The target was a GGDEF domain-containing protein.

Target sequence: MDLPLIATALPALGWAIHGGVLARRLAEARRDPLTGLHTRAGWTTRAERILSTSPAALVLLVDLDDFKAINDTHGHAAGDAVLVATADRLSAWCGRTGIPARLGGDEFTAITRHTLDTDALRVALNQPVDHAGTRIPVGASVGVCHRTDLPLPSLTDALSAADAAMYRAKGHGRRNTHHR

Starting minibinder sequence: VPPALFVVLNVARAARRVRRVLRERRADGRDGEDGRRRDARDAAKYLRRRVSLSLWKVEIRLRRR

A model of the two together, with the target as the first chain:
Amino acid sequence: MDLPLIATALPALGWAIHGGVLARRLAEARRDPLTGLHTRAGWTTRAERILSTSPAALVLLVDLDDFKAINDTHGHAAGDAVLVATADRLSAWCGRTGIPARLGGDEFTAITRHTLDTDALRVALNQPVDHAGTRIPVGASVGVCHRTDLPLPSLTDALSAADAAMYRAKGHGRRNTHHR
Amino acid sequence: VPPALFVVLNVARAARRVRRVLRERRADGRDGEDGRRRDARDAAKYLRRRVSLSLWKVEIRLRRR
Repeated sequence: MDLPLIATALPALGWAIHGGVLARRLAEARRDPLTGLHTRAGWTTRAERILSTSPAALVLLVDLDDFKAINDTHGHAAGDAVLVATADRLSAWCGRTGIPARLGGDEFTAITRHTLDTDALRVALNQPVDHAGTRIPVGASVGVCHRTDLPLPSLTDALSAADAAMYRAKGHGRRNTHHR
Repeated sequence: VPPALFVVLNVARAARRVRRVLRERRADGRDGEDGRRRDARDAAKYLRRRVSLSLWKVEIRLRRR
């Protein structure tokens, strides 16, 4: 009689303990160890909530121009300093109204509850980074999606729209520079 | 729509956008070899991110079911 209960209770207890250990490890994996920003996993649930509840939300993608060249020229320690500076600049711009994340490599995202000055962000992200007595030039590309431009509050649709905007803007900037 | 097909269709749409953007850049003037390399790098980043975003959307849909 008690054997069926014991046979069920032991696996269930093992599952609960294993689930608790996994939950703690997943929470730790939700933060990027270099920059302290949320990872994709740590950011997604919060961002979906903000997008669905904030009609003036912005969703952004950021990538660094020629980041591989920074690593190749200045070494990986300098590249890491550029990533940390980028994360700090994005966080400062977000302030209390937004949540930044690092998606991996030189790619970042953010969501804000209110429209913010995205030109100010572009200026801040394109400042040089000082590392080990060297001033490293930094280029960053920013794509923006306004929640108001989405038919539905789909986070991945917002990110796709921001990505497409960023891709088109890269071509426009170079083309305009060449013509002028 | 099966998850694999959803990803393929989204990547195909992104590939058409890449072709359109590259055609527009050629029509606006001559890019040197360095310009073409940057264009290829930008397109590759965009396509890789489109795959990642499509997989991300599939992951969200499967979790909510």

Every structure and every statement about binding here comes from computation, not from experiment.

## Variant 1: Arg50Gln

The change Arg50Gln, in the binder's second helix, made predicted binding stronger. Arginine had rested against target Ser160 and hydrogen-bonded to it, including to its backbone. Glutamine kept the hydrogen bonds and also bonded to target Asp163. Its shorter, neutral side chain can both donate and accept hydrogen bonds, which probably suited this polar site. The variant became the parent sequence.

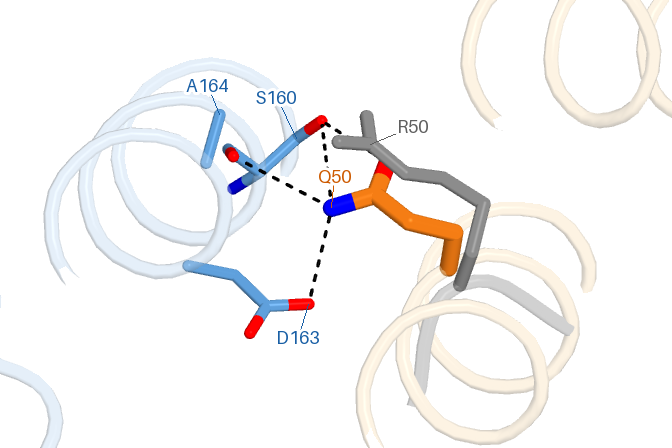
Arg50Gln, with the old side chain in gray, the new one in orange, and target Ser160, Asp163 and Ala164 in blue. Only one of the repeated predictions is pictured each time, with dashes for its possible hydrogen bonds; the discussion ignores those that don't recur across predictions.

## Variant 2: Arg38Glu

Arg38Glu, in the second helix, ranked about level with the parent sequence and was not kept. Arginine had lain against target Arg174, bringing like charges together, whereas glutamate formed a salt bridge with it. The better charge match gave no clear benefit, perhaps because water competes effectively for such charged groups.

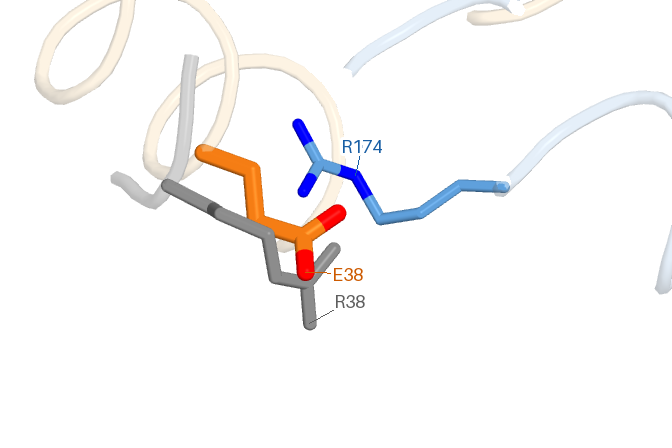
Arg38Glu beside target Arg174.

## Variant 3: Arg38Asp

With Arg38Asp, predicted binding was again essentially unchanged, and the parent sequence stood. The shorter acid also replaced the like-charge pairing with a salt bridge to target Arg174. Elsewhere, binder Arg25 gained a hydrogen bond to the backbone of target Tyr167, while binder Trp56 and Ile60 lost contact with target Leu103 and Thr44, respectively. These gains and losses may have cancelled.

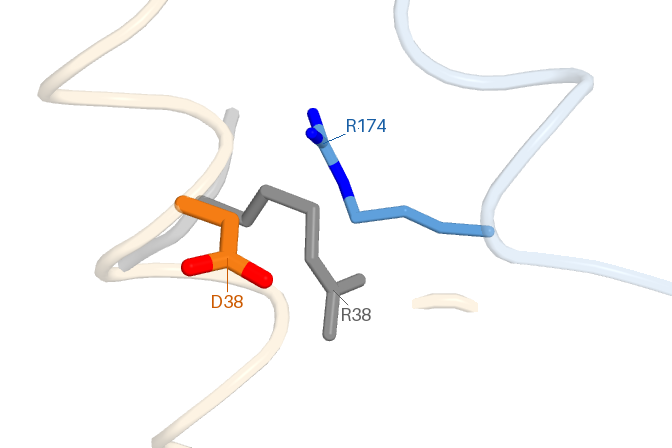
Arg38Asp beside target Arg174.

## Variant 4: Arg25Gly

Arg25Gly, in the first helix, ranked lower and was discarded. Arginine had sat near the like charge of target Arg174, and glycine made no lasting contact. The binder shifted, and its Arg17 and Val18 came away from target Ala164 and Tyr167, respectively. Glycine tends to destabilize helices, a cost that may have outweighed any relief from repulsion.

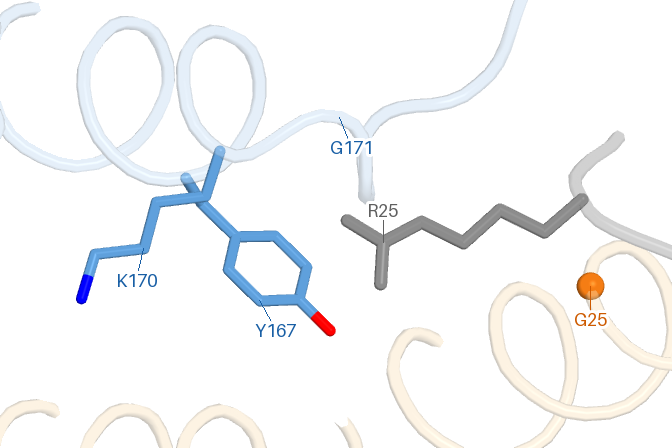
Arg25Gly with target Tyr167, Lys170 and Gly171.

## Variant 5: Tyr46Gly

Predicted binding was weaker after Tyr46Gly, in the second helix. The tyrosine had covered target Asp163, Ala164 and Tyr167, and glycine held none of these contacts. The binder settled into a different position. Both the missing aromatic surface and a more flexible helix could have contributed, and the parent sequence kept its tyrosine.

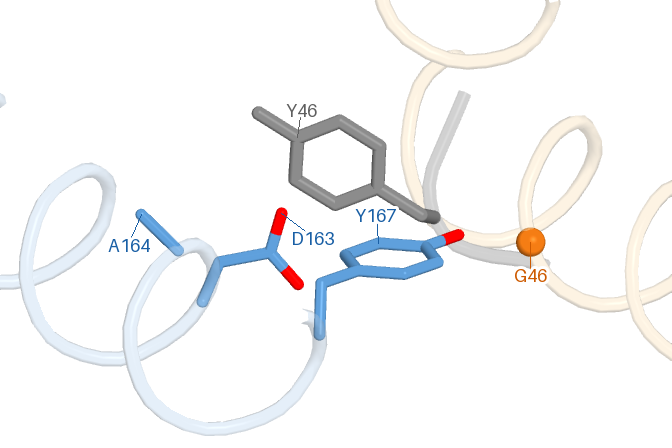
Tyr46Gly with target Asp163, Ala164 and Tyr167.

## Variant 6: Arg25Lys

The conservative change Arg25Lys left the ranking about where it was and was not adopted. Like arginine, lysine lay close to target Arg174, and it added a hydrogen bond to the backbone of target Lys170. Taken with the glycine result, this suggested that a long, helix-compatible side chain mattered more here than the particular basic group.

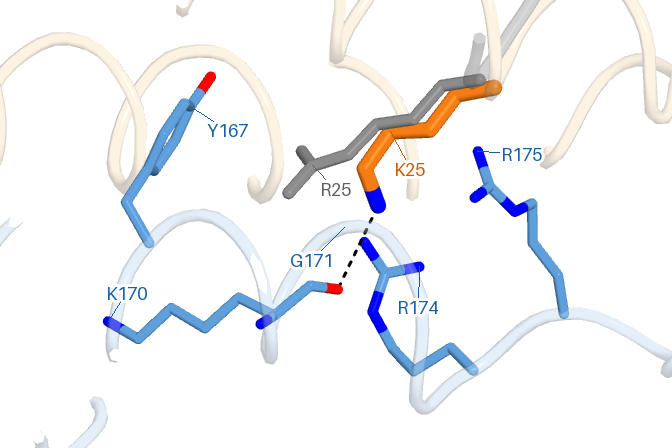
Arg25Lys among target Tyr167, Lys170, Gly171, Arg174 and Arg175.

## Variant 7: Ala43Val

Ala43Val, in the second helix, weakened predicted binding and was set aside. Alanine and valine each only grazed target Tyr167, so the local contact did not explain the result. Other contacts rearranged, with binder Val18 leaving target Tyr167 and binder Tyr46 leaving target Asp163. Valine is bulkier and less favorable in a helix, and it may have disturbed the packing of its neighbors.

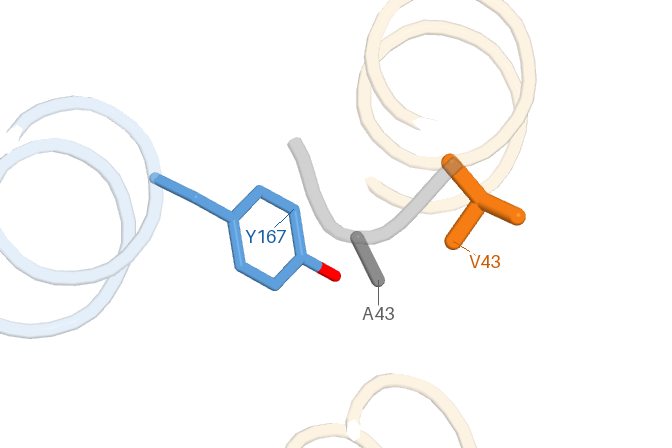
Ala43Val next to target Tyr167.

## Variant 8: Arg38Leu

The Arg38Leu variant ranked far lower than the parent sequence and was dropped. Leucine did not maintain arginine's contact with target Arg174. The binder moved, losing first-helix contacts with target Ala164 and Tyr167. Since arginine, glutamate and aspartate had performed alike, the position appeared to prefer a charged side chain of either sign to a hydrophobic one.

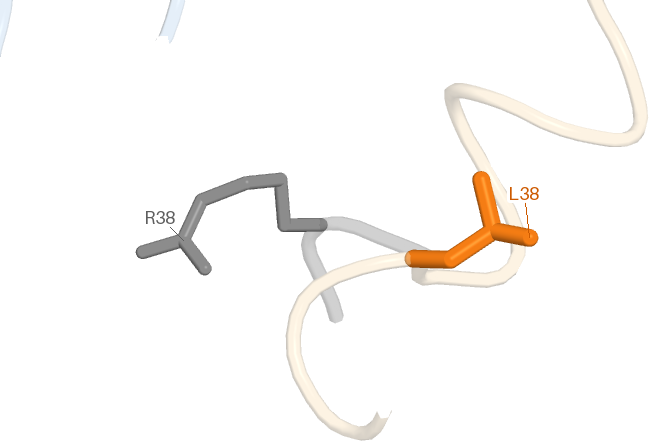
Arg38Leu, with the old binder superimposed on the new pose.

## Variant 9: Asp42Asn

Asp42Asn, in the second helix, made no appreciable difference to predicted binding. Aspartate had touched target Tyr167 and Lys170 and formed salt bridges with target Lys170 and Arg174. Its neutral counterpart retained only the packing against Lys170, implying that those salt bridges contributed little on balance. The parent sequence remained as it was.

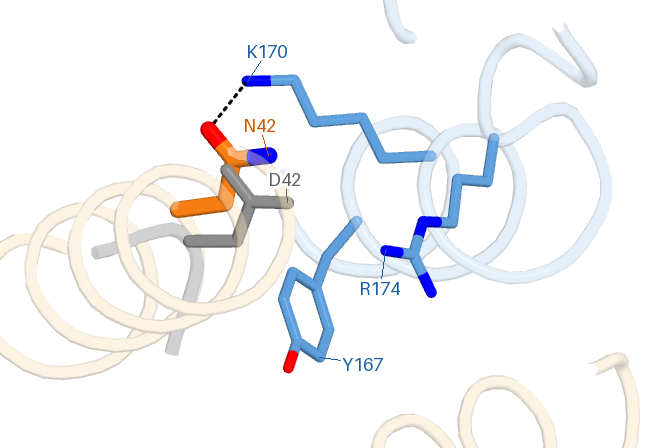
Asp42Asn with target Tyr167, Lys170 and Arg174.

## Variant 10: Arg48Pro

Arg48Pro, midway along the second helix, ranked far lower and was rejected. Arginine had made only glancing contact with target Glu107, but with proline the binder could not be placed reliably on the target. Proline lacks the backbone amide hydrogen needed within a helix, so it probably distorted the segment that carried much of the interface.

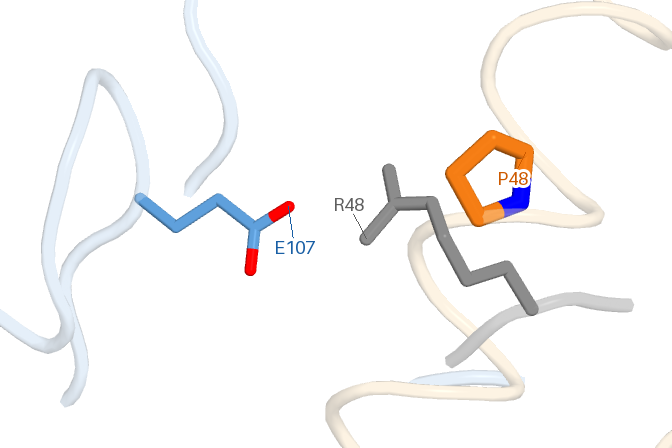
Arg48Pro near target Glu107.

## Variant 11: Leu22Arg

Predicted binding held about steady with Leu22Arg, in the first helix, and the change was not carried forward. Both side chains merely brushed target Tyr167. Tolerance of such different chemistry suggested that this position played little part in the interface.

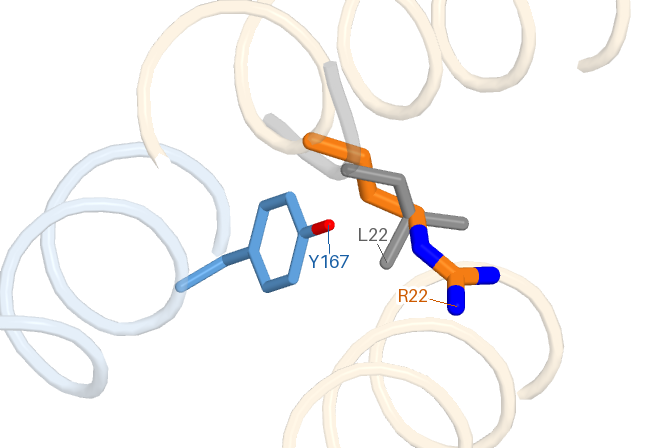
Leu22Arg near target Tyr167.

## Variant 12: Leu53Ile

Leu53Ile, in the second helix, made predicted binding much stronger. Leucine had packed against target Leu159 and Ser160, and isoleucine kept these partners while also reaching target Thr156. Farther away, binder Arg38 lost its contact with target Arg174.

Leucine and isoleucine are isomers of similar hydrophobicity, so the gain probably came from shape. Branching nearer the backbone may have fitted the surface of this target helix more closely. The variant, carrying both Gln50 and Ile53, became the parent sequence.

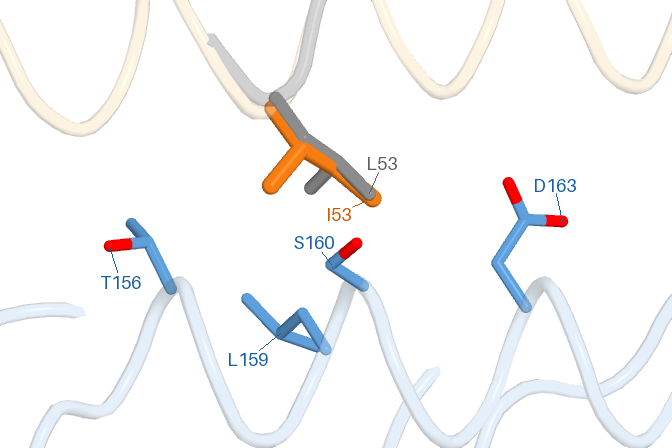
Leu53Ile with target Thr156, Leu159, Ser160 and Asp163.

## Variant 13: Arg13Tyr, Tyr46Arg and Trp56Met

Arg13Tyr in the first helix was combined with Tyr46Arg and Trp56Met in the second, and the variant ranked far lower. Binder Arg13 had scarcely reached target Ser160, and tyrosine found no stable partner. Arginine at position 46 gained a salt bridge to target Asp163 and still touched target Tyr167, but lost target Ala164.

Binder Trp56 had lain against target Arg40, Trp43, Leu103, Thr156 and Leu159 and hydrogen-bonded to target Thr44. The smaller methionine gave up Trp43, Leu103 and the hydrogen bond, and the binder as a whole shifted. Loss of aromatic packing was a plausible cause, although no single change could be blamed. None was kept.

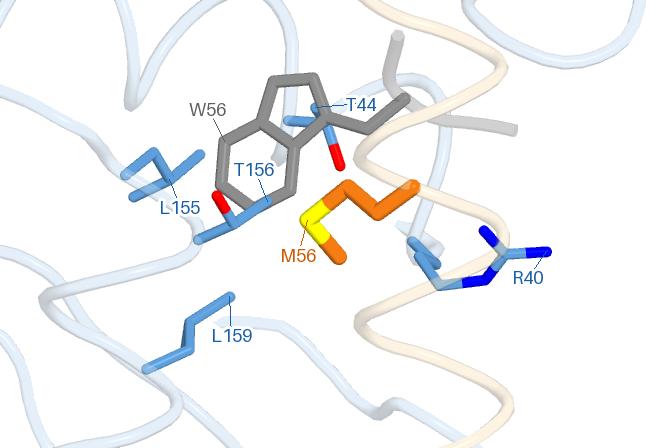
Trp56Met with target Arg40, Thr44, Leu155, Thr156 and Leu159, the old binder superimposed on the new pose.

## Variant 14: Asp28Asn

Asp28Asn, late in the first helix, ranked on a par with the parent sequence, which was retained. Aspartate had no persistent target contact in that parent. Asparagine lay against target Arg175 and hydrogen-bonded to it through the binder's backbone, while binder Arg63 lost a salt bridge to target Glu48. The new contacts evidently brought little net benefit.

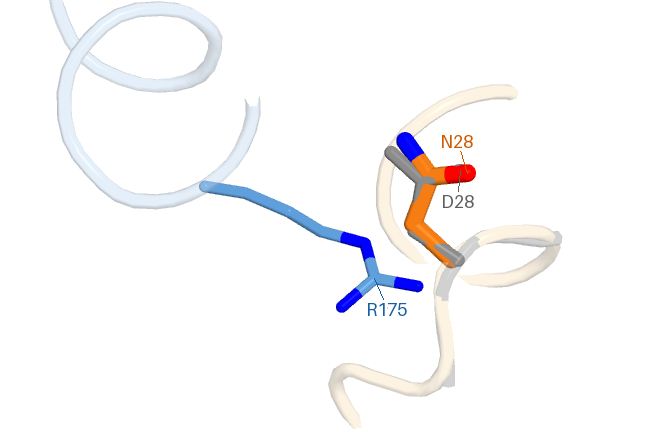
Asp28Asn beside target Arg175, with the old binder overlaid on the new pose.

## Variant 15: Ala43Trp

With Ala43Trp, predicted binding was much weaker, so alanine stayed. Tryptophan packed against target Tyr167, which alanine had only skimmed, but the binder shifted and its Val18 lost contact with that same tyrosine. Both larger residues tried here had ranked lower, suggesting that a small side chain let the surrounding residues seat against the target.

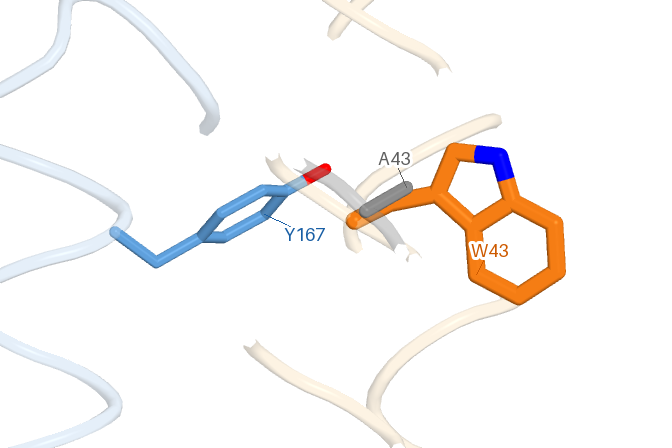
Ala43Trp next to target Tyr167.

## Variant 16: Arg17Leu, Arg38Glu and Arg61Asp

Arg17Leu in the first helix was combined with Arg38Glu and Arg61Asp in the second, and the variant ranked higher. Binder Arg17 had touched target Ala164 and Tyr167 while holding its charge near target Arg168. Leucine preserved that packing, removed the like-charge pairing and lay against Arg168 as well. Binder Glu38 formed a salt bridge with target Arg174, where the parent's arginine had no regular partner, and binder Asp28 gained one with target Arg175. Neither residue at position 61 engaged the target steadily.

Reducing positive charge opposite this arginine-rich patch probably helped. Leu17 was a plausible contributor, since Arg38Glu alone had been neutral, but that test used an earlier parent and the credit could not be divided. All three changes entered the parent sequence.

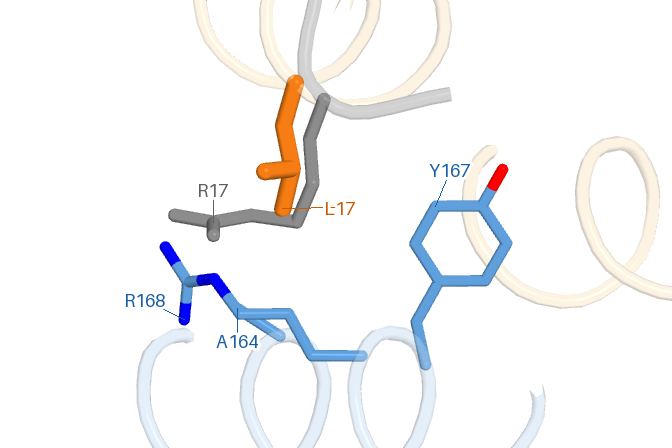
Arg17Leu with target Ala164, Tyr167 and Arg168.

## Variant 17: Arg49Tyr

Arg49Tyr, in the second helix, gave weaker predicted binding and was not retained. Arginine had formed salt bridges with target Asp63, Glu107 and Asp163. Tyrosine rested against Glu107 and Asp163 but could not offset their charge. This acidic cluster appeared to need a positive partner more than an aromatic surface.

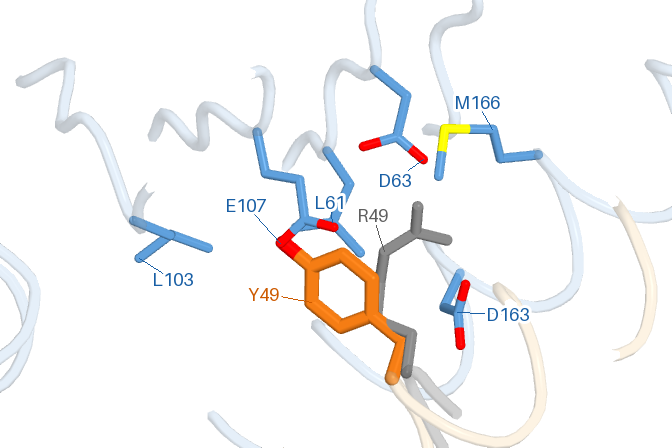
Arg49Tyr among target Leu61, Asp63, Leu103, Glu107, Asp163 and Met166.

## Variant 18: Asp42Glu

After Asp42Glu, the ranking was much the same, and the parent sequence was kept. Aspartate had contacted target Tyr167 and Lys170 and paired with target Arg174, whereas the longer glutamate touched only Lys170. The salt bridges from binder Asp28 and Glu38 also disappeared. As with asparagine, the exact ion pairing in this region seemed to matter little.

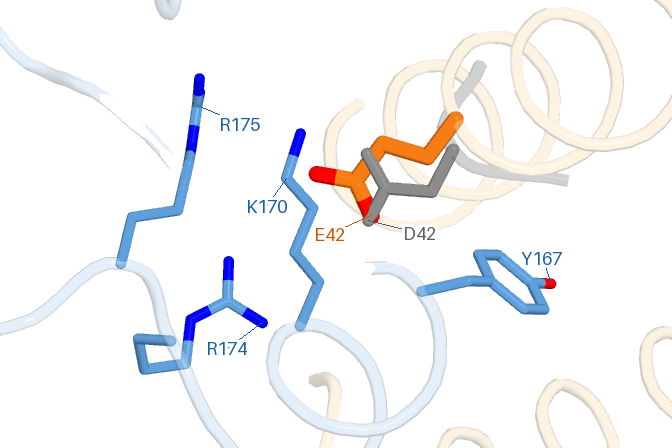
Asp42Glu with target Tyr167, Lys170, Arg174 and Arg175.

## The resulting design and the target's preferences

The best design overall was variant 16, which carried Arg17Leu, Arg38Glu, Arg50Gln, Leu53Ile and Arg61Asp. It ranked far higher than the starting minibinder, and its interface was predicted with confidence.

Final sequence: VPPALFVVLNVARAARLVRRVLRERRADGRDGEDGRREDARDAAKYLRRQVSISLWKVEIDLRRR

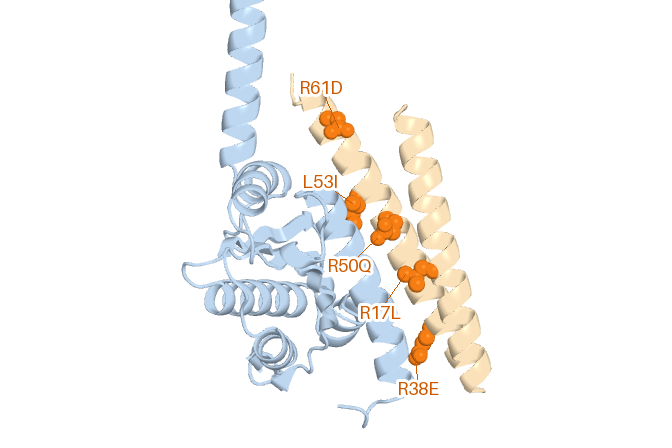
The final complex, with the target in pale blue, the binder in pale orange and the side chains that differ from the start as orange spheres.

The predictions favored an interface carried mainly by the binder's second helix. Its Trp56 supplied a large ring against target Trp43, Leu103 and Leu159, and its Tyr46 supplied another over target Asp163, Ala164 and Tyr167, although only the tyrosine was tested alone. Between them, isoleucine was strongly preferred to leucine at position 53, and glutamine at position 50 offered hydrogen bonds to target Ser160 and Asp163.

The preferred charge depended on the region. The acidic cluster of target Asp63, Glu107 and Asp163 favored arginine at binder position 49, with binder Lys45 forming salt bridges nearby. Around target Tyr167 and the neighboring arginines, the best design placed hydrophobic Leu17, Val18 and Val21 and acidic Asp28, Glu38 and Asp42, though individual salt bridges there made little difference.

The predictions also favored a small residue at binder position 43, a charged one at 38 and a long side chain at 25. They argued against glycine or proline within the helices, added bulk at 43, leucine at 38, and removal of the ring at 46 or the positive charge at 49.